Interviewer: What is the target?

Designer: A cyanobacterial HicB family antitoxin from a type II toxin-antitoxin system, or possibly one domain of it.

Interviewer: We start from an antibody Fv, with heavy (HC) and light (LC) chains each numbered sequentially.

Target: MVQEVTRDEPLYSCIVPLNSLTGNQEEELTTFGTSAQKAITQAEQILANNYCCDAAKIQKLMKLSRIEYLSPWCSPSEI

Starting design: VH: EVQLQQSGPVLVKPGASVKISCKASGYRFAIHFMHWVRQSNGKSLEWIGRILPGIGHTSYKHNFKDKASLTVDKSSSTAYMELHSLTSEDSAVYYCARNPYDYWGQGTTLTVSS VL: QAVVTQESALTTSPGETVTLTCRSSTGAITEDHYPNWVQEKPDHLFTGLIAGTSKRMPGVPARFSGSLIGDKAALTITGAQTEDEAIYFCALKYNGEDVFGGGTKLTVL

Modelled complex:
């Protein structure tokens, strides 16, 4: 499992709603990366390994995800 | 509604440490940087540092690097600032503020007195 | 070490336009300094007005606007109101650190 490197700014977050897995409307998976793709990849790995999702389920969940651009200079913004 | 609720006023003796809390609600805590700022003598503001709660990444003003330690508890959406080796010069009102300074806590008055 | 300078006090009247300025000791202020404007009202009531030069925060009245004017960052209040009497701070970013100005006390008479 690739640990996110947290020294770089700005960052990206990937936010995946988990309500279809847990039944909890407010439950989300949040991952971070120095690029959008790194944040996405971390989310996919967690869904596979920790939530036991197969590839089809992961693809469906990731379609519901949001990517946010993060910096200490402005509010998070969706990309 | 975004809210930042800070812990109450603190009176301590020189040399002590204190931990000030800032409980956040009404937004995604993990992805918004949290700043800490102090106000001395009712006017001047000094930036202490910031933390990105989701990963615990911190940045500090150079002169606060050994004075302050920023942490979070993600499960309770609470940010913390610990201040070390306090002197009377650390007496101030301390604030948490969400980046980019849009919402602020109510302030925590710290009095360091012998 | 950067120093951020603001007018110590300004006086205006209801309905007038007033501009507060923020100057950097390092030279001209640019978008990359990310000028922020914050209002302090009595009893330590702080709220953000403007982020990143000109972006008005949600819920902030339209009479507040931010800009760069010459070498300075500026907060303009178009049609000042008596409730705008407050202290206004700017903050600039330098090498990942934030520096606040000394604050401008705005009196509305």
């Amino acid at each position: 499992m690739v640990q996110e490197v947290t020294r770089d700014e700005p960052l990206y977050s990937c936010i995946v709603p988990l309500n279809s897995l847990t039944g909890n409307q407010e439950e989300e998976l949040t991952t971070f990366g120095t690029s959008a793709q790194k944040a996405i990849t971390q989310a996919e790995q967690i869904l596979a390994n920790n939530y036991c999702c197969d590839a089809a389920k992961i693809q469906k969940l990731m379609k519901l995800s949001r990517i946010e651009y993060l910096s200490p200079w402005c509010s998070p913004s969706e990309i | 509604e975004v809210q930042l609720q800070q812990s109450g006023p603190v009176l301590v003796k020189p040399g002590a440490s204190v931990k000030i809390s800032c409980k956040a609600s009404g937004y995604r805590f993990a992805i918004h940087f949290m700043h800490w700022v102090r106000q001395s003598n009712g006017k001047s503001l000094e930036w202490i540092g910031r933390i990105l709660p989701g990963i615990g990444h911190t940045s500090y003003k150079h002169n606060f690097k050994d004075k302050a330690s920023l942490t979070v508890d993600k499960s309770s959406s609470t940010a913390y600032m610990e201040l070390h080796s306090l002197t009377s010069e650390d007496s101030a009102v301390y604030y948490c503020a969400r980046n980019p300074y849009d919402y602020w806590g109510q302030g925590t008055t710290l009095t360091v007195s012998s | 070490q950067a120093v951020v300078t603001q007018e110590s006090a300004l006086t205006t009247s209801p309905g007038e336009t007033v501009t507060l300025t923020c100057r950097s000791s390092t030279g001209a202020i640019t978008e990359d300094h990310y000028p922020n404007w914050v209002q302090e009202k009595p009893d330590h009531l702080f709220t953000g007005l403007i982020a990143g030069t000109s972006k008005r925060m949600p819920g902030v009245p339209a009479r507040f606007s931010g800009s760069l004017i010459g070498d300075k960052a500026a907060l303009t209040i178009t049609g000042a109101q008596t409730e705008d009497e407050a202290i206004y701070f700017c903050a600039l970013k330098y090498n990942g650190e934030d520096v606040f100005g000394g604050g401008t006390k705005l009196t509305v008479l």

Where does it sit?

Designer: Against strands carrying the target's E28, F32 and L70, and along its loop from S71 to P76. The structures and binding effects discussed here, however believable, are computed rather than measured.

Interviewer: Is HC P100S, in CDR-H3, harmful or helpful?

Designer: Harmful, the prediction says. The proline rests against the target's C74 and S75, while the serine variant has no reliable pose. Proline may both supply nonpolar surface and brace the loop, where HC N99 hydrogen-bonds to the target's backbone.

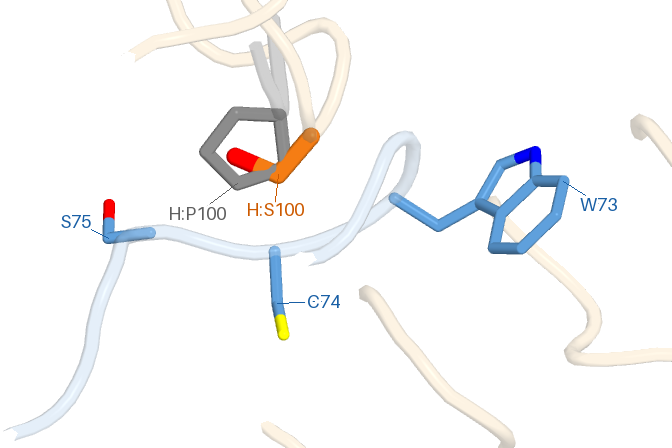
HC P100S near W73, C74 and S75, with the old side chain gray, the new one orange and target residues blue. Throughout, dashed lines are the polar contacts of just the one model drawn; a bond that most other predictions lack is treated as absent in the text.

Interviewer: Does HC I31L, in CDR-H1, make this a weaker binder?

Designer: Yes, it is predicted to be weaker. Isoleucine nestles among the target's F32, E68, L70 and P76, and with leucine the placement becomes uncertain. They are the same size but branch differently, so shape probably matters.

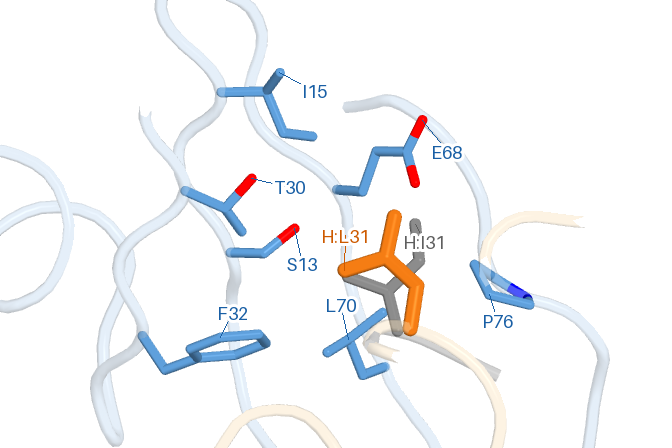
HC I31L with the target's F32, E68, L70 and P76.

Interviewer: What is the net effect of HC A30V, next door?

Designer: Essentially none is predicted. Alanine only grazes the target's F32, whereas valine lies against T30 and F32. The extra contact brings no clear benefit, so we keep the starting design.

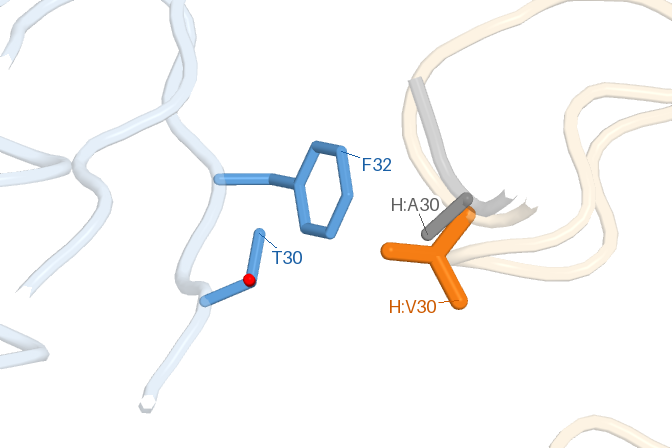
HC A30V beside the target's T30 and F32.

Interviewer: Is HC L52I/I55L/D102P harmful or helpful?

Designer: Harmful, as modelled. In CDR-H2, L52 brushes the target's L11, F32 and L70, and I55 leans on F32. In CDR-H3, D102 skims the target's S75. The variant has no dependable pose. Altered branching or a backbone constrained by proline could be responsible, but this trial cannot separate them.

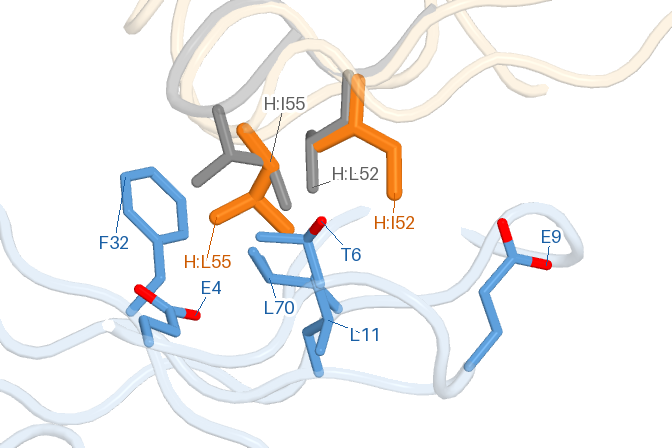
HC L52I/I55L laid onto the earlier pose, near the target's L11, F32 and L70.

Interviewer: Does HC I31V weaken binding?

Designer: Yes, in the prediction, and the pose is again unresolved. Valine keeps isoleucine's branching but is a carbon shorter, so it may not span the patch from the target's F32 to P76.

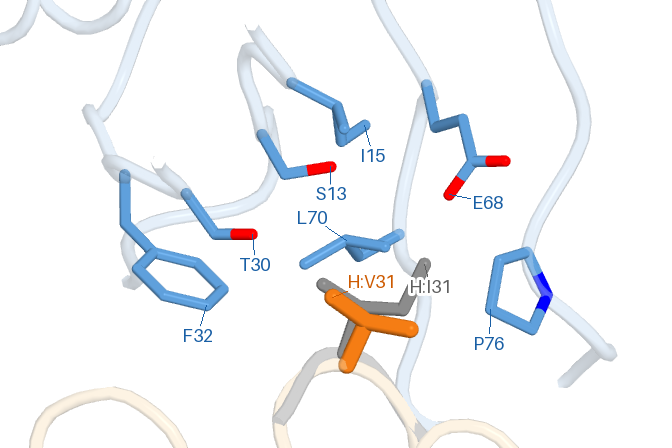
HC I31V amid the target's F32, L70 and P76.

Interviewer: What is the net effect of LC D98P, in CDR-L3?

Designer: A large predicted gain, making this the best design so far. The aspartate has no consistent contact, but proline sits against the target's W73, and proline rings pair well with aromatic faces. LC E97 also gains a salt bridge to the target's R7, and HC H57 reaches V5, though LC K93 loses its hydrogen bond to the P72 backbone. Proline may be reshaping the loop as well as adding contact.

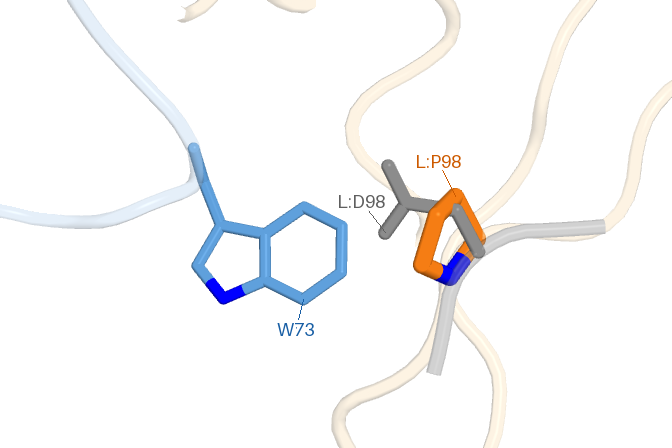
LC D98P beside the target's W73.

Interviewer: Is LC E97V harmful or helpful?

Designer: Very harmful, according to the prediction. Glutamate lies along the target's R7 and pairs with its charge, while valine merely grazes E4. HC I55 also loses a contact with the target's V2. A short, branched, nonpolar residue may suit these polar surroundings poorly.

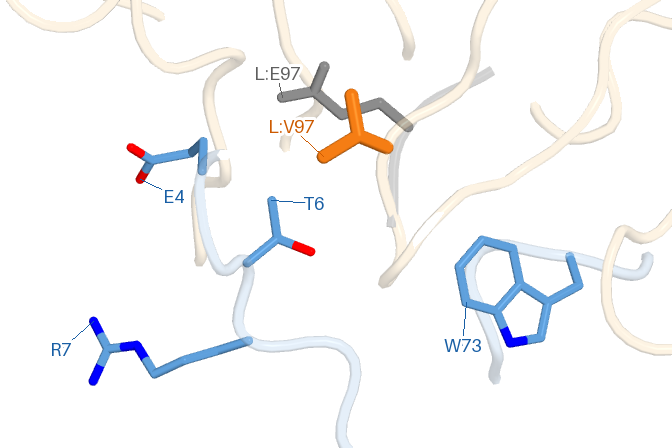
LC E97V near the target's E4, R7 and W73.

Interviewer: Does HC A30G/I31D with LC P98S make a weaker binder?

Designer: Yes, a far weaker one is expected, with no trustworthy pose. Glycine removes the slight touch on the target's F32, aspartate brings charge to the patch around F32 and L70, and serine replaces the ring against W73. Any of these could contribute.

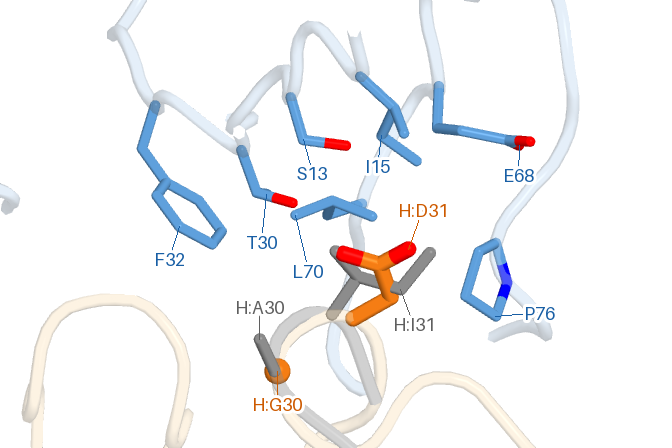
HC A30G/I31D laid onto the earlier pose, near the target's T30, F32 and L70.

Interviewer: What is the net effect of HC I31M?

Designer: A large predicted loss. Methionine keeps the target's F32 but trades L70 and P76 for S13 and I15. HC L52 gains contact with the target's L11, and HC I55 loses V2. The flexible side chain seems to reach elsewhere instead of bridging the strands and the loop.

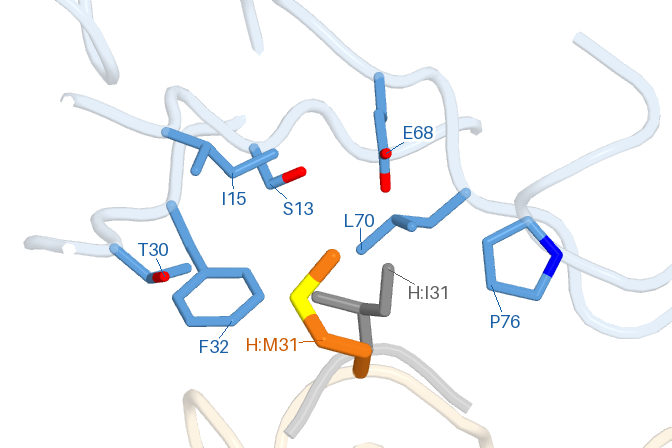
HC I31M with the target's S13, I15, F32, L70 and P76.

Interviewer: Is LC E97Q harmful or helpful?

Designer: Neither, the modelling suggests, and we keep glutamate. Glutamine gives up the target's R7 and only brushes T6 and W73, and HC I55 again loses V2. Those losses alone therefore cannot explain valine's result. A long polar side chain may matter more than the charge.

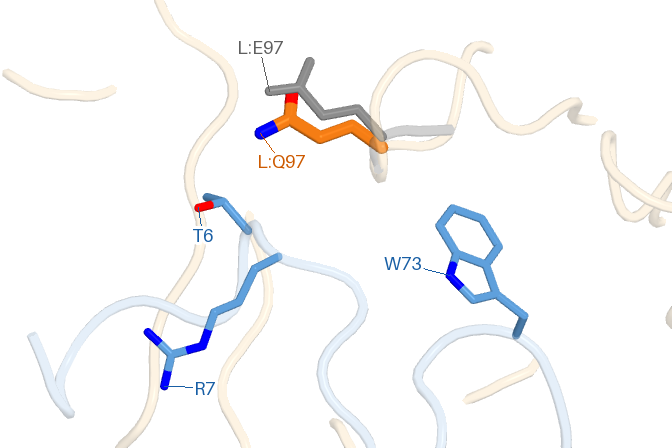
LC E97Q near the target's T6, R7 and W73.

Interviewer: Does LC K93R, also in CDR-L3, weaken binding?

Designer: Yes, by prediction. Both residues lie against the target's W73. HC R50 gains a salt bridge to the target's D8, while LC E97 loses R7 and HC I55 loses V2. Arginine's broader tip may disturb its neighbours, but the contacts do not settle the cause.

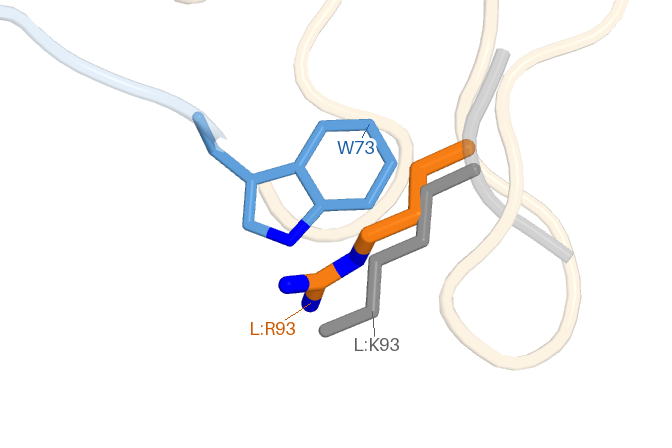
LC K93R against the target's W73.

Interviewer: What is the net effect of HC A30L?

Designer: A predicted gain, and it becomes the best design so far. Alanine grazes the target's F32, and leucine only lightly touches T30 and F32. The pose shifts, with HC I55 leaving V2, HC H57 leaving V5 and LC E97 no longer lying along R7. These contacts do not explain the gain, especially as valine made closer contact without benefit.

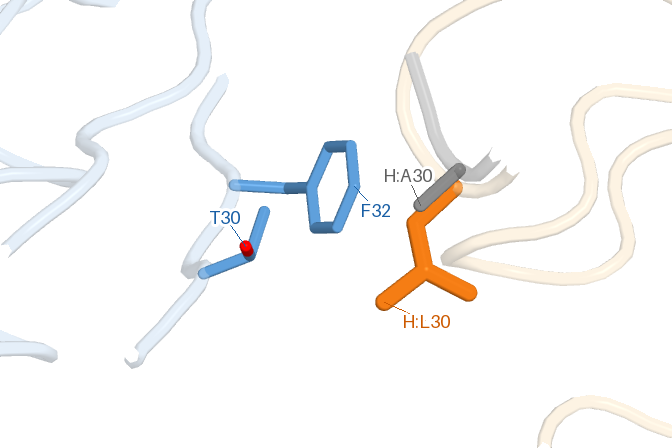
HC A30L beside the target's T30 and F32.

Interviewer: Is HC I31L harmful or helpful in this new background?

Designer: Very harmful, in the model. Leucine keeps the target's F32 and L70 but loses P76. Methionine loses it too, which suggests that isoleucine's shape helps it reach the strands and the loop together.

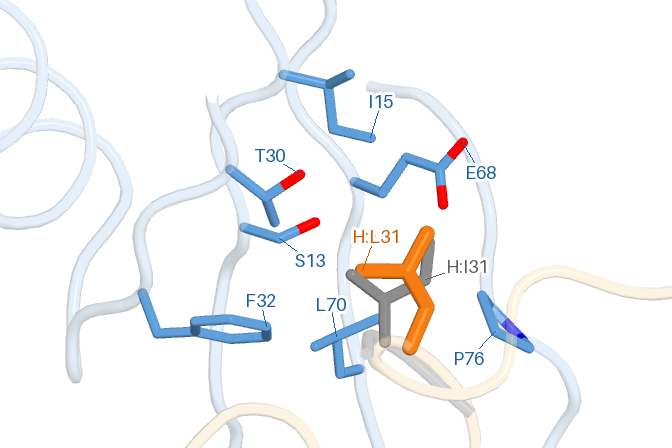
HC I31L with the target's F32, L70 and P76.

Interviewer: Does HC F33Y with LC Y94L/G96D make a weaker binder?

Designer: No, a stronger one is predicted, and it is now the best design so far. In CDR-H1, tyrosine keeps phenylalanine's contacts with the target's S71 and P72. In CDR-L3, position 94 has no stable contact either way, and D96 grazes the target's D8 as well as the W73 that glycine touched. HC L30, I31 and H57 also settle against the target's T30, E68 and V5, respectively. The fit may be closer overall, but no single mutation can take the credit.

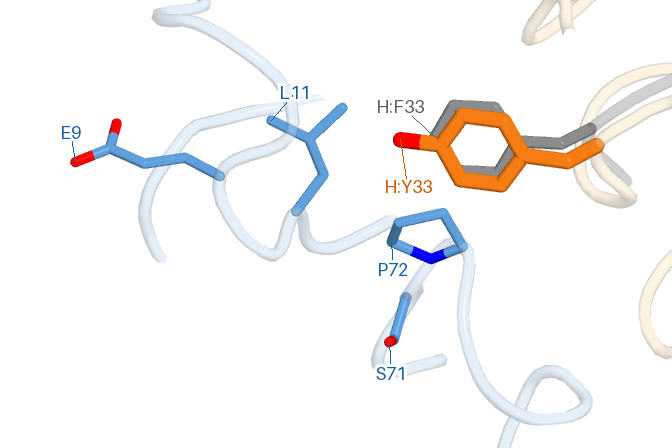
HC F33Y near the target's E9, L11, S71 and P72.

Interviewer: What is the net effect of HC R28T, in CDR-H1?

Designer: A predicted loss. Arginine forms a salt bridge with the target's E28, despite the like charge of R66 nearby. Threonine instead hydrogen-bonds to R66. The salt bridge appears to be worth more than that bond and the relief from repulsion.

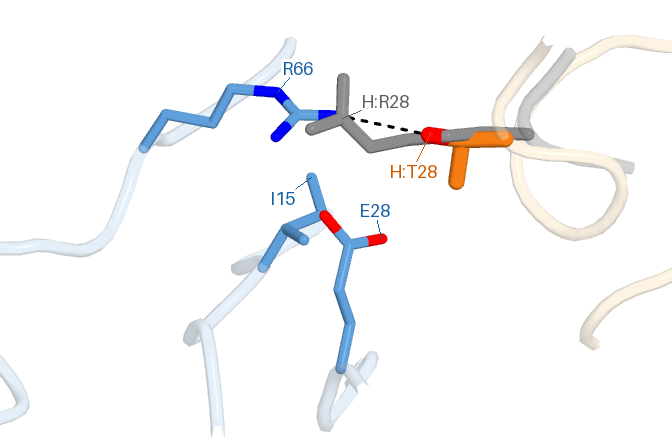
HC R28T with the target's I15, E28 and R66.

Interviewer: Which design comes out best overall?

Designer: The one carrying HC A30L/F33Y and LC Y94L/G96D/D98P. It is predicted to bind far better than the start, with a confidently modelled interface.

Final design: VH: EVQLQQSGPVLVKPGASVKISCKASGYRFLIHYMHWVRQSNGKSLEWIGRILPGIGHTSYKHNFKDKASLTVDKSSSTAYMELHSLTSEDSAVYYCARNPYDYWGQGTTLTVSS VL: QAVVTQESALTTSPGETVTLTCRSSTGAITEDHYPNWVQEKPDHLFTGLIAGTSKRMPGVPARFSGSLIGDKAALTITGAQTEDEAIYFCALKLNDEPVFGGGTKLTVL

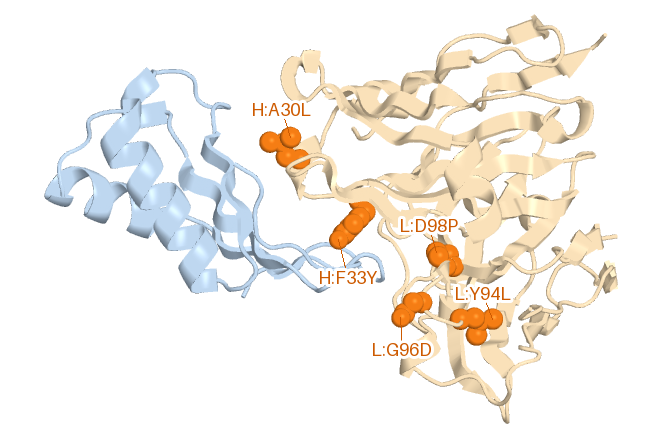
The final complex, with the target pale blue, the binder pale orange and side chains that differ from the start as orange spheres.

Interviewer: So what does this target want from a binder?

Designer: The predictions favor close nonpolar fit on its strands and loop. HC I31 links the target's F32 and L70 to P76, flanked by HC L30, L52 and I55. Along the loop, they favor an aromatic at HC 33 against P72, HC N99 bonding to the backbone, and HC P100 against C74 and S75. The target's W73 is met by LC Y34, K93 and P98, with that proline the clearest single gain.

Polar contacts complete the interface: HC R28 pairs with the target's E28, and HC R50 and S59 engage D8. LC 97 seems to want a long polar residue, charged or not. The predictions argue against replacing HC I31 even with similar hydrophobic residues, and against serine at HC 100, threonine at HC 28, arginine at LC 93 and valine at LC 97.